Side-chain chemistry in a nanobody against nuclear transport factor 2

How can a binder cover nonpolar side chains without stranding the polar groups beside them? This site on nuclear transport factor 2 mixes the two. The target's strands present Pro55, Pro57, Ile61, Leu85 and Trp92 alongside His53, Thr56 and Asn87, while its loops add Asp58, Ser59 and Asp90.

The target sequence is: MGSATRPAPESAWIDASCLTWEGQQFQGKAAIVEKLSSLPFQKIQHSITAQDHQPTPDSCIISMVVGQLKADEDPIMGFHQMFLLKNINDAWVCTNDMFRLALHNFG

The starting nanobody is: QLQLVESGGGLVQAGGSMRLSCAASGFTAIAEMGWHRQAPGKQRELVAKIDFFKTDYDDSVKGRFTISRDNTKNTVYLQMNSLKVEDTAVYYCAAAAFTDNGPGTYWGQGTQVTVSS

A model of the two together, with the target as the first chain:
Amino acid sequence: MGSATRPAPESAWIDASCLTWEGQQFQGKAAIVEKLSSLPFQKIQHSITAQDHQPTPDSCIISMVVGQLKADEDPIMGFHQMFLLKNINDAWVCTNDMFRLALHNFG
Amino acid sequence: QLQLVESGGGLVQAGGSMRLSCAASGFTAIAEMGWHRQAPGKQRELVAKIDFFKTDYDDSVKGRFTISRDNTKNTVYLQMNSLKVEDTAVYYCAAAAFTDNGPGTYWGQGTQVTVSS
Repeated sequence: MGSATRPAPESAWIDASCLTWEGQQFQGKAAIVEKLSSLPFQKIQHSITAQDHQPTPDSCIISMVVGQLKADEDPIMGFHQMFLLKNINDAWVCTNDMFRLALHNFG
Repeated sequence: QLQLVESGGGLVQAGGSMRLSCAASGFTAIAEMGWHRQAPGKQRELVAKIDFFKTDYDDSVKGRFTISRDNTKNTVYLQMNSLKVEDTAVYYCAAAAFTDNGPGTYWGQGTQVTVSS
């Protein structure tokens, strides 16, 4: 379940975290975990095509990830994701995550 | 190859000064670097840390230690003045940083600082 969001799977969510999944916003750890656990996939594989990382103020890293994923028996889909990670007490937390499938158009 | 390489440790008399260096290489991005220390029989504790905008120091070293950063070399320094016997410890460089495998906390091998009376 957590591995389904590869770019930030090893980080923790906090009450201040915000996830936007395909344009829908989820605020706080509980809502985010509920959304991710509700995804109808048993097995997800990721292939990262490109990633960029920049330090930001206050000991954070902003990241942009572009890649492909395969959920169960579905066709391979592109995705792009942007997230902000903060190191707090030797642990990484994800404070912001925006995920979209790269389906071609905005409509 | 990811590396944090400390240098500058050794033996010094109380009241003396010493400068530690830590050079970082192989990281995609570094959010923060700093120094921790561990005295015999004690837990590792933060000494000083630095990001782009601010420094933070343990109360026991404020006014005596100064952390600084040379961004052109990805190197952090710890200038230690007015050293005391209680500053004796192994000093570790640490970095909160990213690699292509994601975020992590990385540690150097440690360098011994011994302050003799």

Every structure and outcome here comes from prediction, with nothing measured. Numbering runs sequentially along each chain, not by an antibody scheme. Substitutions are always in the binder, whose variable loops are CDR1, CDR2 and CDR3. Each design is built on and compared with the best design so far, and only improvements carry forward.

We begin with Thr28Asn/Ala31Thr in CDR1. The starting design has no reliably modelled pose, so the old residues have no contacts to describe. With this pair, the predicted interaction is undermined. The pose remains uncertain and offers no explanation.

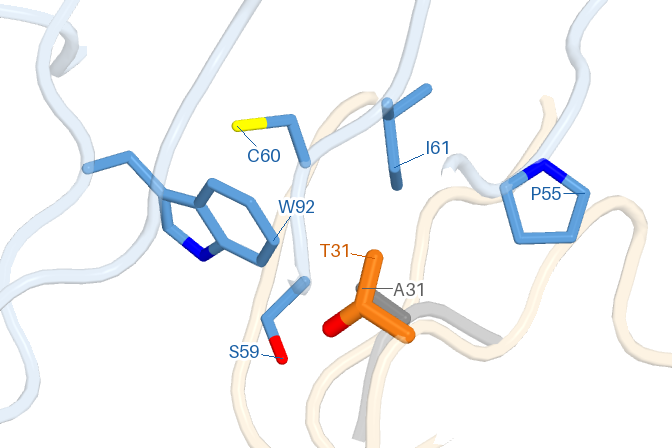
Ala31Thr with target Ser59, Ile61 and Trp92, showing the old side chain in gray, the new in orange and the target's residues in blue. Throughout, dashed lines are the polar contacts of just the one model drawn; the text goes by what most predictions agree on, which may be fewer bonds.

Phe98Leu changes CDR3 of the same starting design, where the phenylalanine's contacts are likewise unknown. The substitution is predicted to enhance affinity, and it is kept. A well-defined complex appears, with Leu98 against target His53 and Ile61. A compact, branched side chain may fit here more easily than a ring.

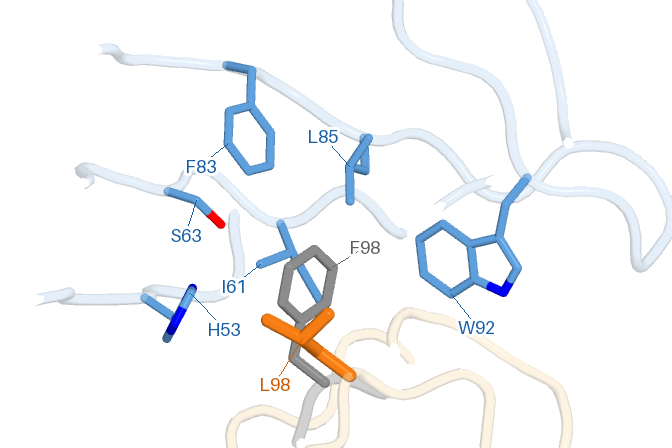
Phe98Leu with target His53, Ile61, Leu85 and Trp92.

Glu32Leu replaces a CDR1 glutamate that rests against target Ser59 and hydrogen-bonds to it. The resulting complex is predicted to be far looser. The binder can no longer be placed reliably, plausibly because leucine offers the serine no polar partner.

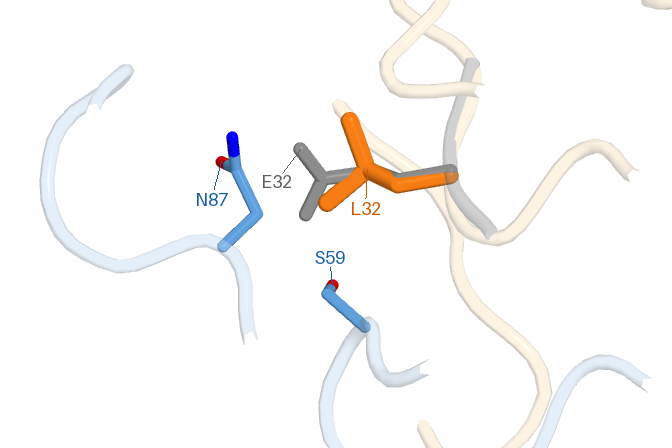
Glu32Leu laid onto the earlier design's pose, with target Ser59 and Asn87.

In CDR2, Lys54Tyr replaces a lysine that only grazes target Asp58. With this variant, the binder is expected to hold the target more loosely. No dependable pose emerges. Electrostatic attraction acts at a distance, so the lysine may help more than its light contact suggests.

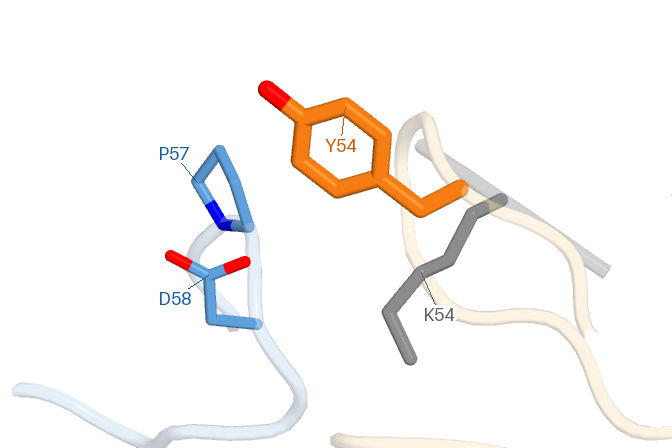
Lys54Tyr with target Pro57 and Asp58.

Ala97Val enlarges a CDR3 residue in marginal contact with target Ile61 and Trp92. Placed in the best design so far, it shifts predicted binding unfavorably. The pose becomes uncertain; perhaps branching so close to the backbone crowds the loop.

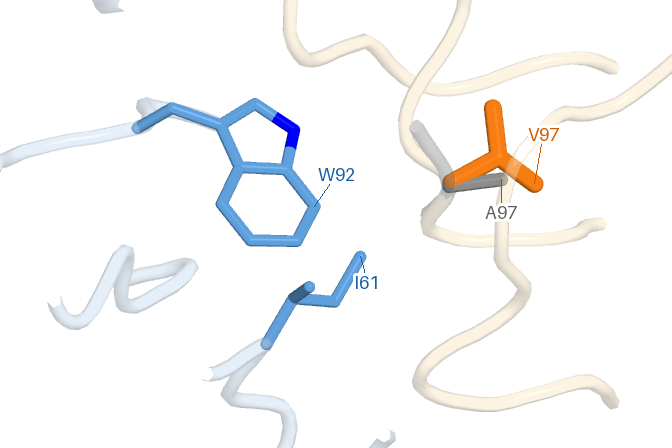
Ala97Val with target Ile61 and Trp92.

Ala31Leu/Phe53Tyr alters two loops. The alanine lies against target Ser59 and Ile61, and the phenylalanine against target Thr56 and Pro57. There is reason to expect much weaker binding from this pair. The model settles on no clear arrangement. Leucine may overfill the alanine's space, but its effect cannot be separated from the tyrosine's.

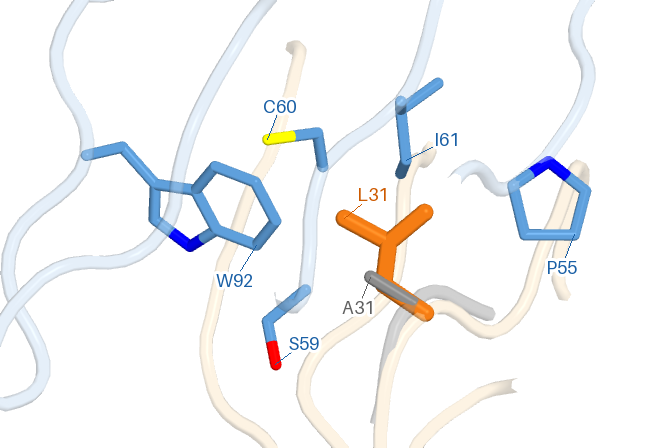
Ala31Leu laid onto the earlier design's pose, with target Ser59, Ile61 and Trp92.

Phe53Glu swaps that same ring, which covers target Thr56 and Pro57, for a carboxylate. Through this substitution, the modelled interaction is reinforced, and Glu53 is carried forward. It makes no persistent contact, but the binder's Phe52 now meets target Thr56. A residue comfortable in water may leave its neighbor freer to settle.

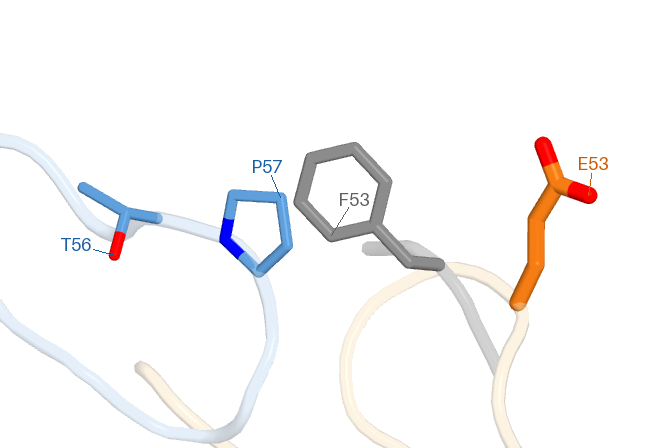
Phe53Glu with target Thr56 and Pro57.

Asp51Arg reverses a CDR2 charge. The aspartate is modelled hydrogen-bonding to the backbone of target Asp58, close to that residue's own negative charge. The substitution is predicted to reduce affinity greatly. Arg51 touches and hydrogen-bonds to target Ser59, while the binder's Glu32 loses its packing there. Relieving the repulsion apparently cannot pay for disturbing the local geometry.

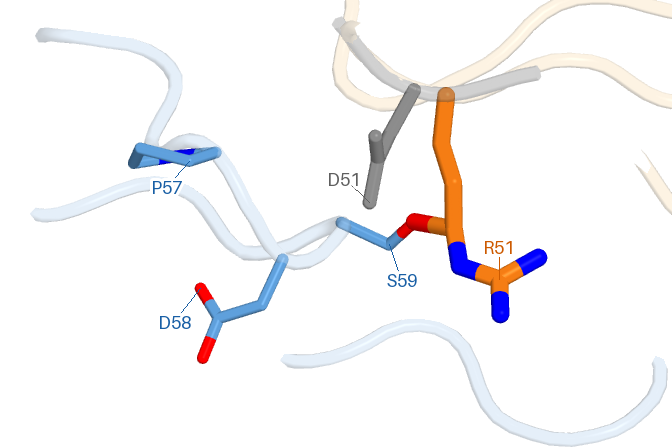
Asp51Arg with target Pro57, Asp58 and Ser59.

Glu32Asn puts a shorter, neutral amide in place of the glutamate bonded to target Ser59. The computed complex is likely tighter, making this the best design so far. Asn32 keeps the serine contacts and adds a hydrogen bond to target Asn87, while the binder's Ala31 reaches target Trp92. The shorter polar group may let CDR1 sit closer.

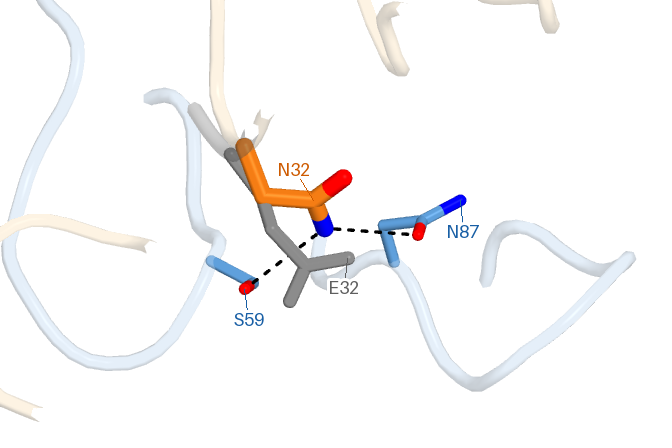
Glu32Asn with target Ser59 and Asn87.

Asn32His/Lys49Gly replaces that bridge between target Ser59 and Asn87, along with a CDR2 lysine that brushes target Asn89. Once both are in place, the binder is predicted to bind far more loosely. His32 touches the asparagine's partners without hydrogen-bonding, Gly49 has no lasting contact, and the binder's Asp51 loses a bond to the backbone of target Ser59. Disrupted polar pairing is a likely cause, though either substitution could contribute.

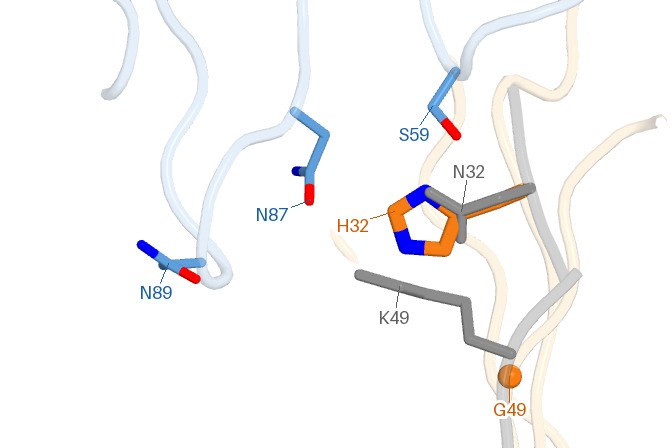
Asn32His/Lys49Gly with target Ser59, Asn87 and Asn89.

Ala29Arg lengthens a CDR1 residue that sits on target Ile61. In the best design so far, it shifts computed binding unfavorably. Arg29 lies against target His53 and Pro55 instead, and the binder's Thr28 loses contact with that histidine. The long side chain seems to displace more useful packing than it supplies.

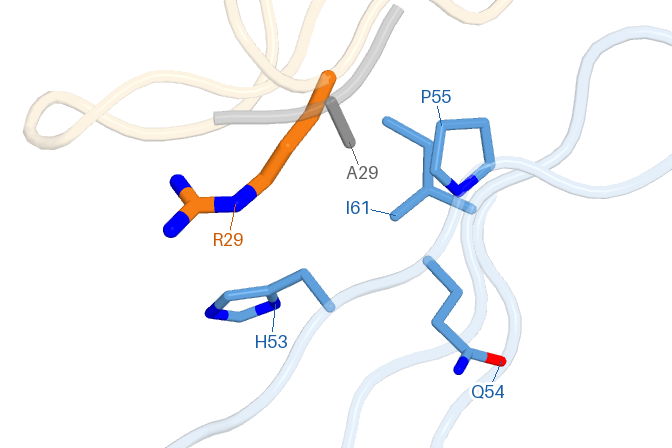
Ala29Arg with target His53, Pro55 and Ile61.

Asp51Gly removes a carboxylate that is still near target Asp58 and now hydrogen-bonds to both the backbone and side chain of target Ser59. We can expect this to make binding much weaker. Gly51 scarcely reaches the serine, and the binder's Phe52 comes away from target Pro55 and Thr56. The aspartate probably anchors this stretch of CDR2.

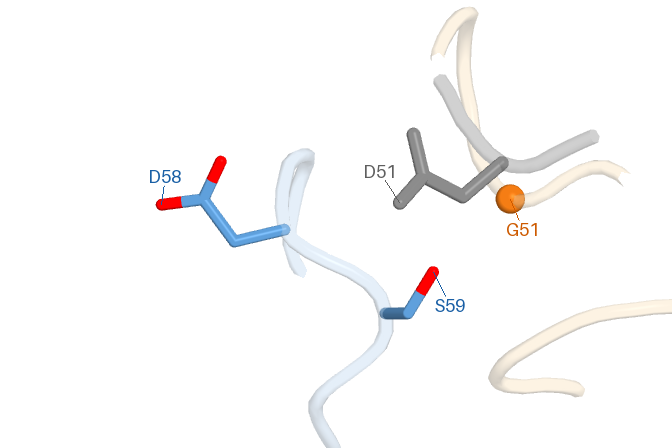
Asp51Gly with target Asp58 and Ser59.

Asn32Ser shortens the residue linking target Ser59 and Asn87. Because of it, the predicted interaction is weakened. Ser32 makes neither hydrogen bond and only skims target Ser59, while the binder's Ala31 trades target Trp92 for Cys60. Polarity alone seems insufficient without suitable reach.

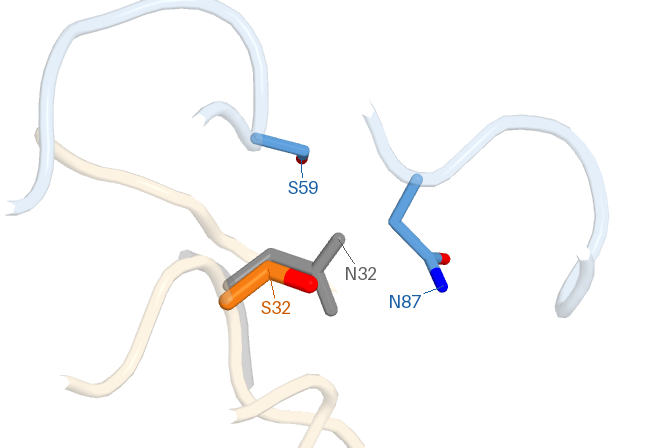
Asn32Ser with target Ser59 and Asn87.

Leu98Phe restores the starting residue where leucine contacts target His53 and Ile61. Compared with the best design so far, it is predicted to reduce affinity. The ring keeps both partners and adds target Phe83 and Leu85, and the binder's Ala29 gains target His53. These extra contacts do not explain the decline, although accommodating the ring may involve strain.

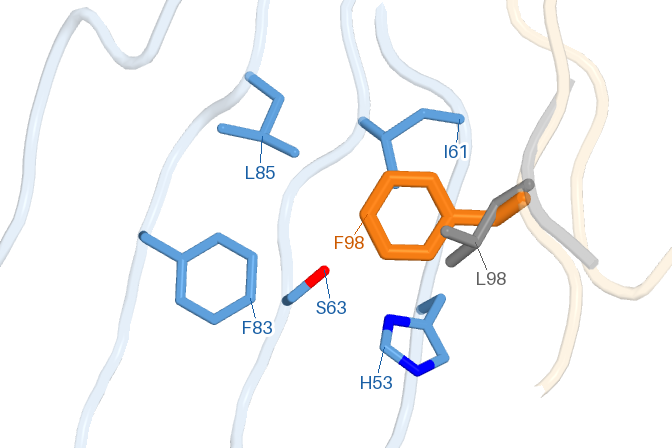
Leu98Phe with target His53, Ile61, Phe83 and Leu85.

Leu98Lys brings a charge to that same contact with target His53 and Ile61. The modelled complex is likely looser. Lys98 touches both residues too, so the cost may lie in partly shielding its charge from water and restraining a flexible chain.

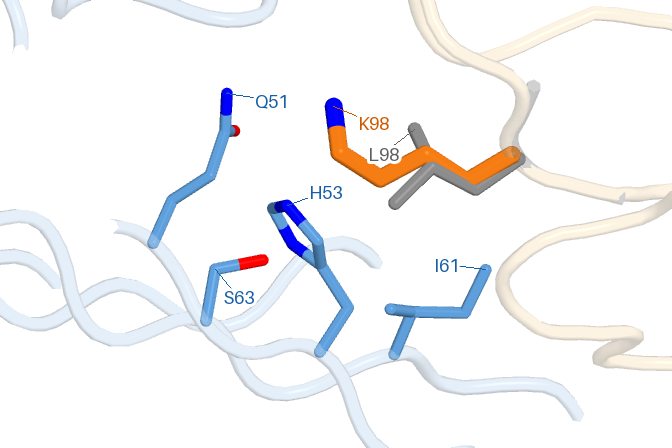
Leu98Lys with target Gln51, His53, Ile61 and Ser63.

Ala96Leu adds bulk to a CDR3 residue nestled against target Asn87 and Trp92. With leucine in place, the binder is expected to bind more loosely. Leu96 retains both contacts, but the binder's Ala31 loses target Trp92 and its Asn32 loses the bond to target Asn87. The leucine may be nudging CDR1 aside.

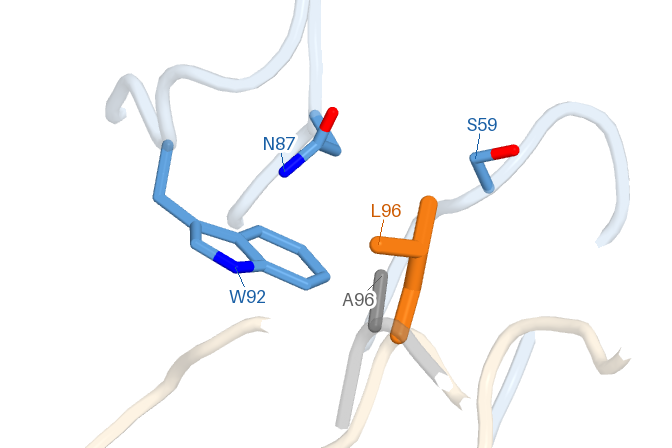
Ala96Leu with target Ser59, Asn87 and Trp92.

Asp51Asn/Ala96Leu repeats that change beside target Asn87 and Trp92 and also neutralizes the aspartate bonded to target Ser59. Together they shift predicted binding unfavorably. The binder moves, with Asn51 bonding to target Ser59 and the backbone of target Pro57. Leu96 keeps its partners, and the same CDR1 contacts disappear. Since Ala96Leu is unfavorable alone, the effect of Asn51 remains unclear.

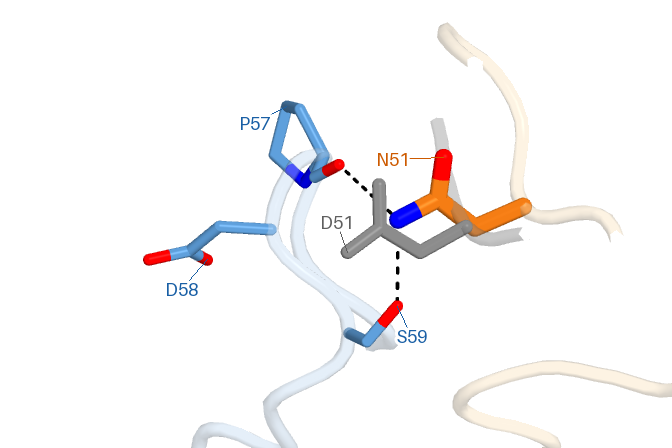
Asp51Asn with target Pro57, Asp58 and Ser59.

Glu53Asp shortens an acid that now lightly touches target Pro57. There is reason to expect binding that is neither stronger nor weaker, so glutamate stays. Asp53 has no consistent target contact, as suits a position that probably faces mostly water.

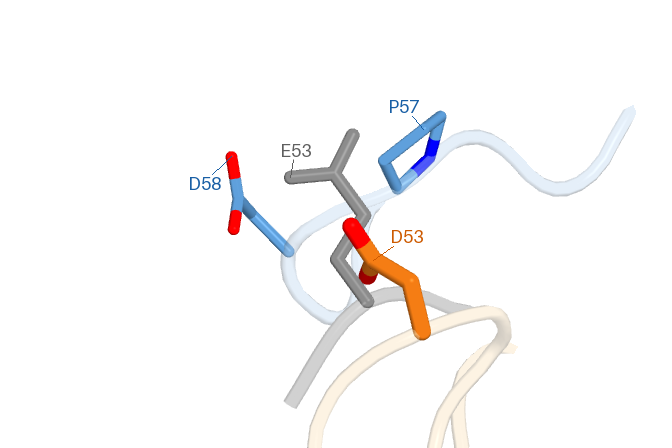
Glu53Asp with target Pro57 and Asp58.

Phe52Leu/Thr105Met replaces a CDR2 ring lying on target Pro55 and Thr56, and a CDR3 threonine with no stable contact. Owing to this pair, the predicted interaction is reinforced, and both are kept. Leu52 holds the ring's partners and Met105 rests against target Asp90, although the binder's Asn32 loses its bond to target Asn87. A neater CDR2 fit, added CDR3 packing, or both could account for the gain.

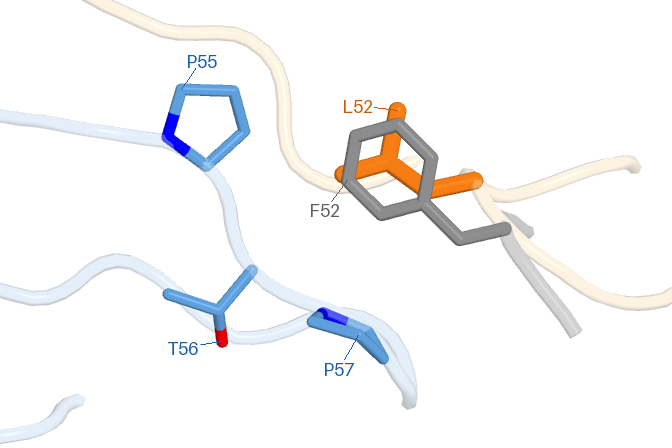
Phe52Leu with target Pro55, Thr56 and Pro57.

The best design overall therefore carries Glu32Asn/Phe52Leu/Phe53Glu/Phe98Leu/Thr105Met. Its interface is confidently modelled, and it is predicted to bind far better than the start.

Its sequence is: QLQLVESGGGLVQAGGSMRLSCAASGFTAIANMGWHRQAPGKQRELVAKIDLEKTDYDDSVKGRFTISRDNTKNTVYLQMNSLKVEDTAVYYCAAAALTDNGPGMYWGQGTQVTVSS

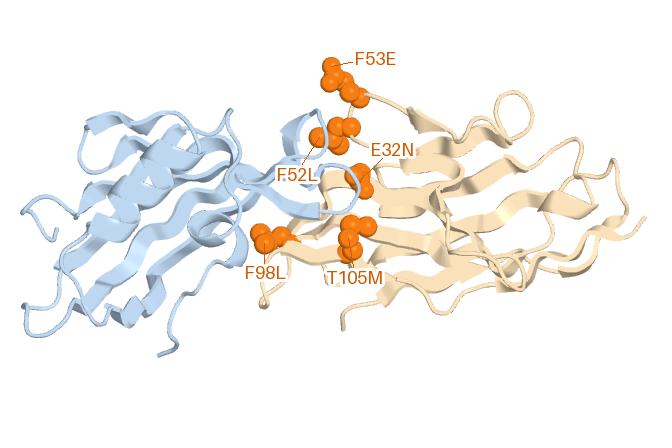
The whole final complex, with the target pale blue, the binder pale orange and the side chains that differ from the start as orange spheres.

What does this target want from a binder? The predictions favor short hydrogen-bonding side chains around target Ser59, supplied by the binder's Asn32 and Asp51, even though the latter lies near the like charge of target Asp58. They also favor keeping the binder's Lys54, which forms a salt bridge with that target aspartate in the final model. At binder position 53, either acid serves.

Over the strands, the predictions favor modest nonpolar side chains: the binder's Leu98 on target His53 and Ile61, and its alanines at 29, 31, 96 and 97 around target Ile61 and Trp92. The evidence for the binder's Ala31, Leu52 and Met105 comes only from paired substitutions. Untested binder positions complete the interface, with Pro103 against target Leu85 and Trp92, the Gly104 backbone bonded to that tryptophan, and framework His36 bonded to target Asp90.

The predictions argue against enlarging those alanines, placing phenylalanine or lysine at binder position 98, or giving up the fitted polar groups at binder positions 32 and 51. Here they tend to favor a side chain that leaves room for its neighbors over one that simply touches more of the target.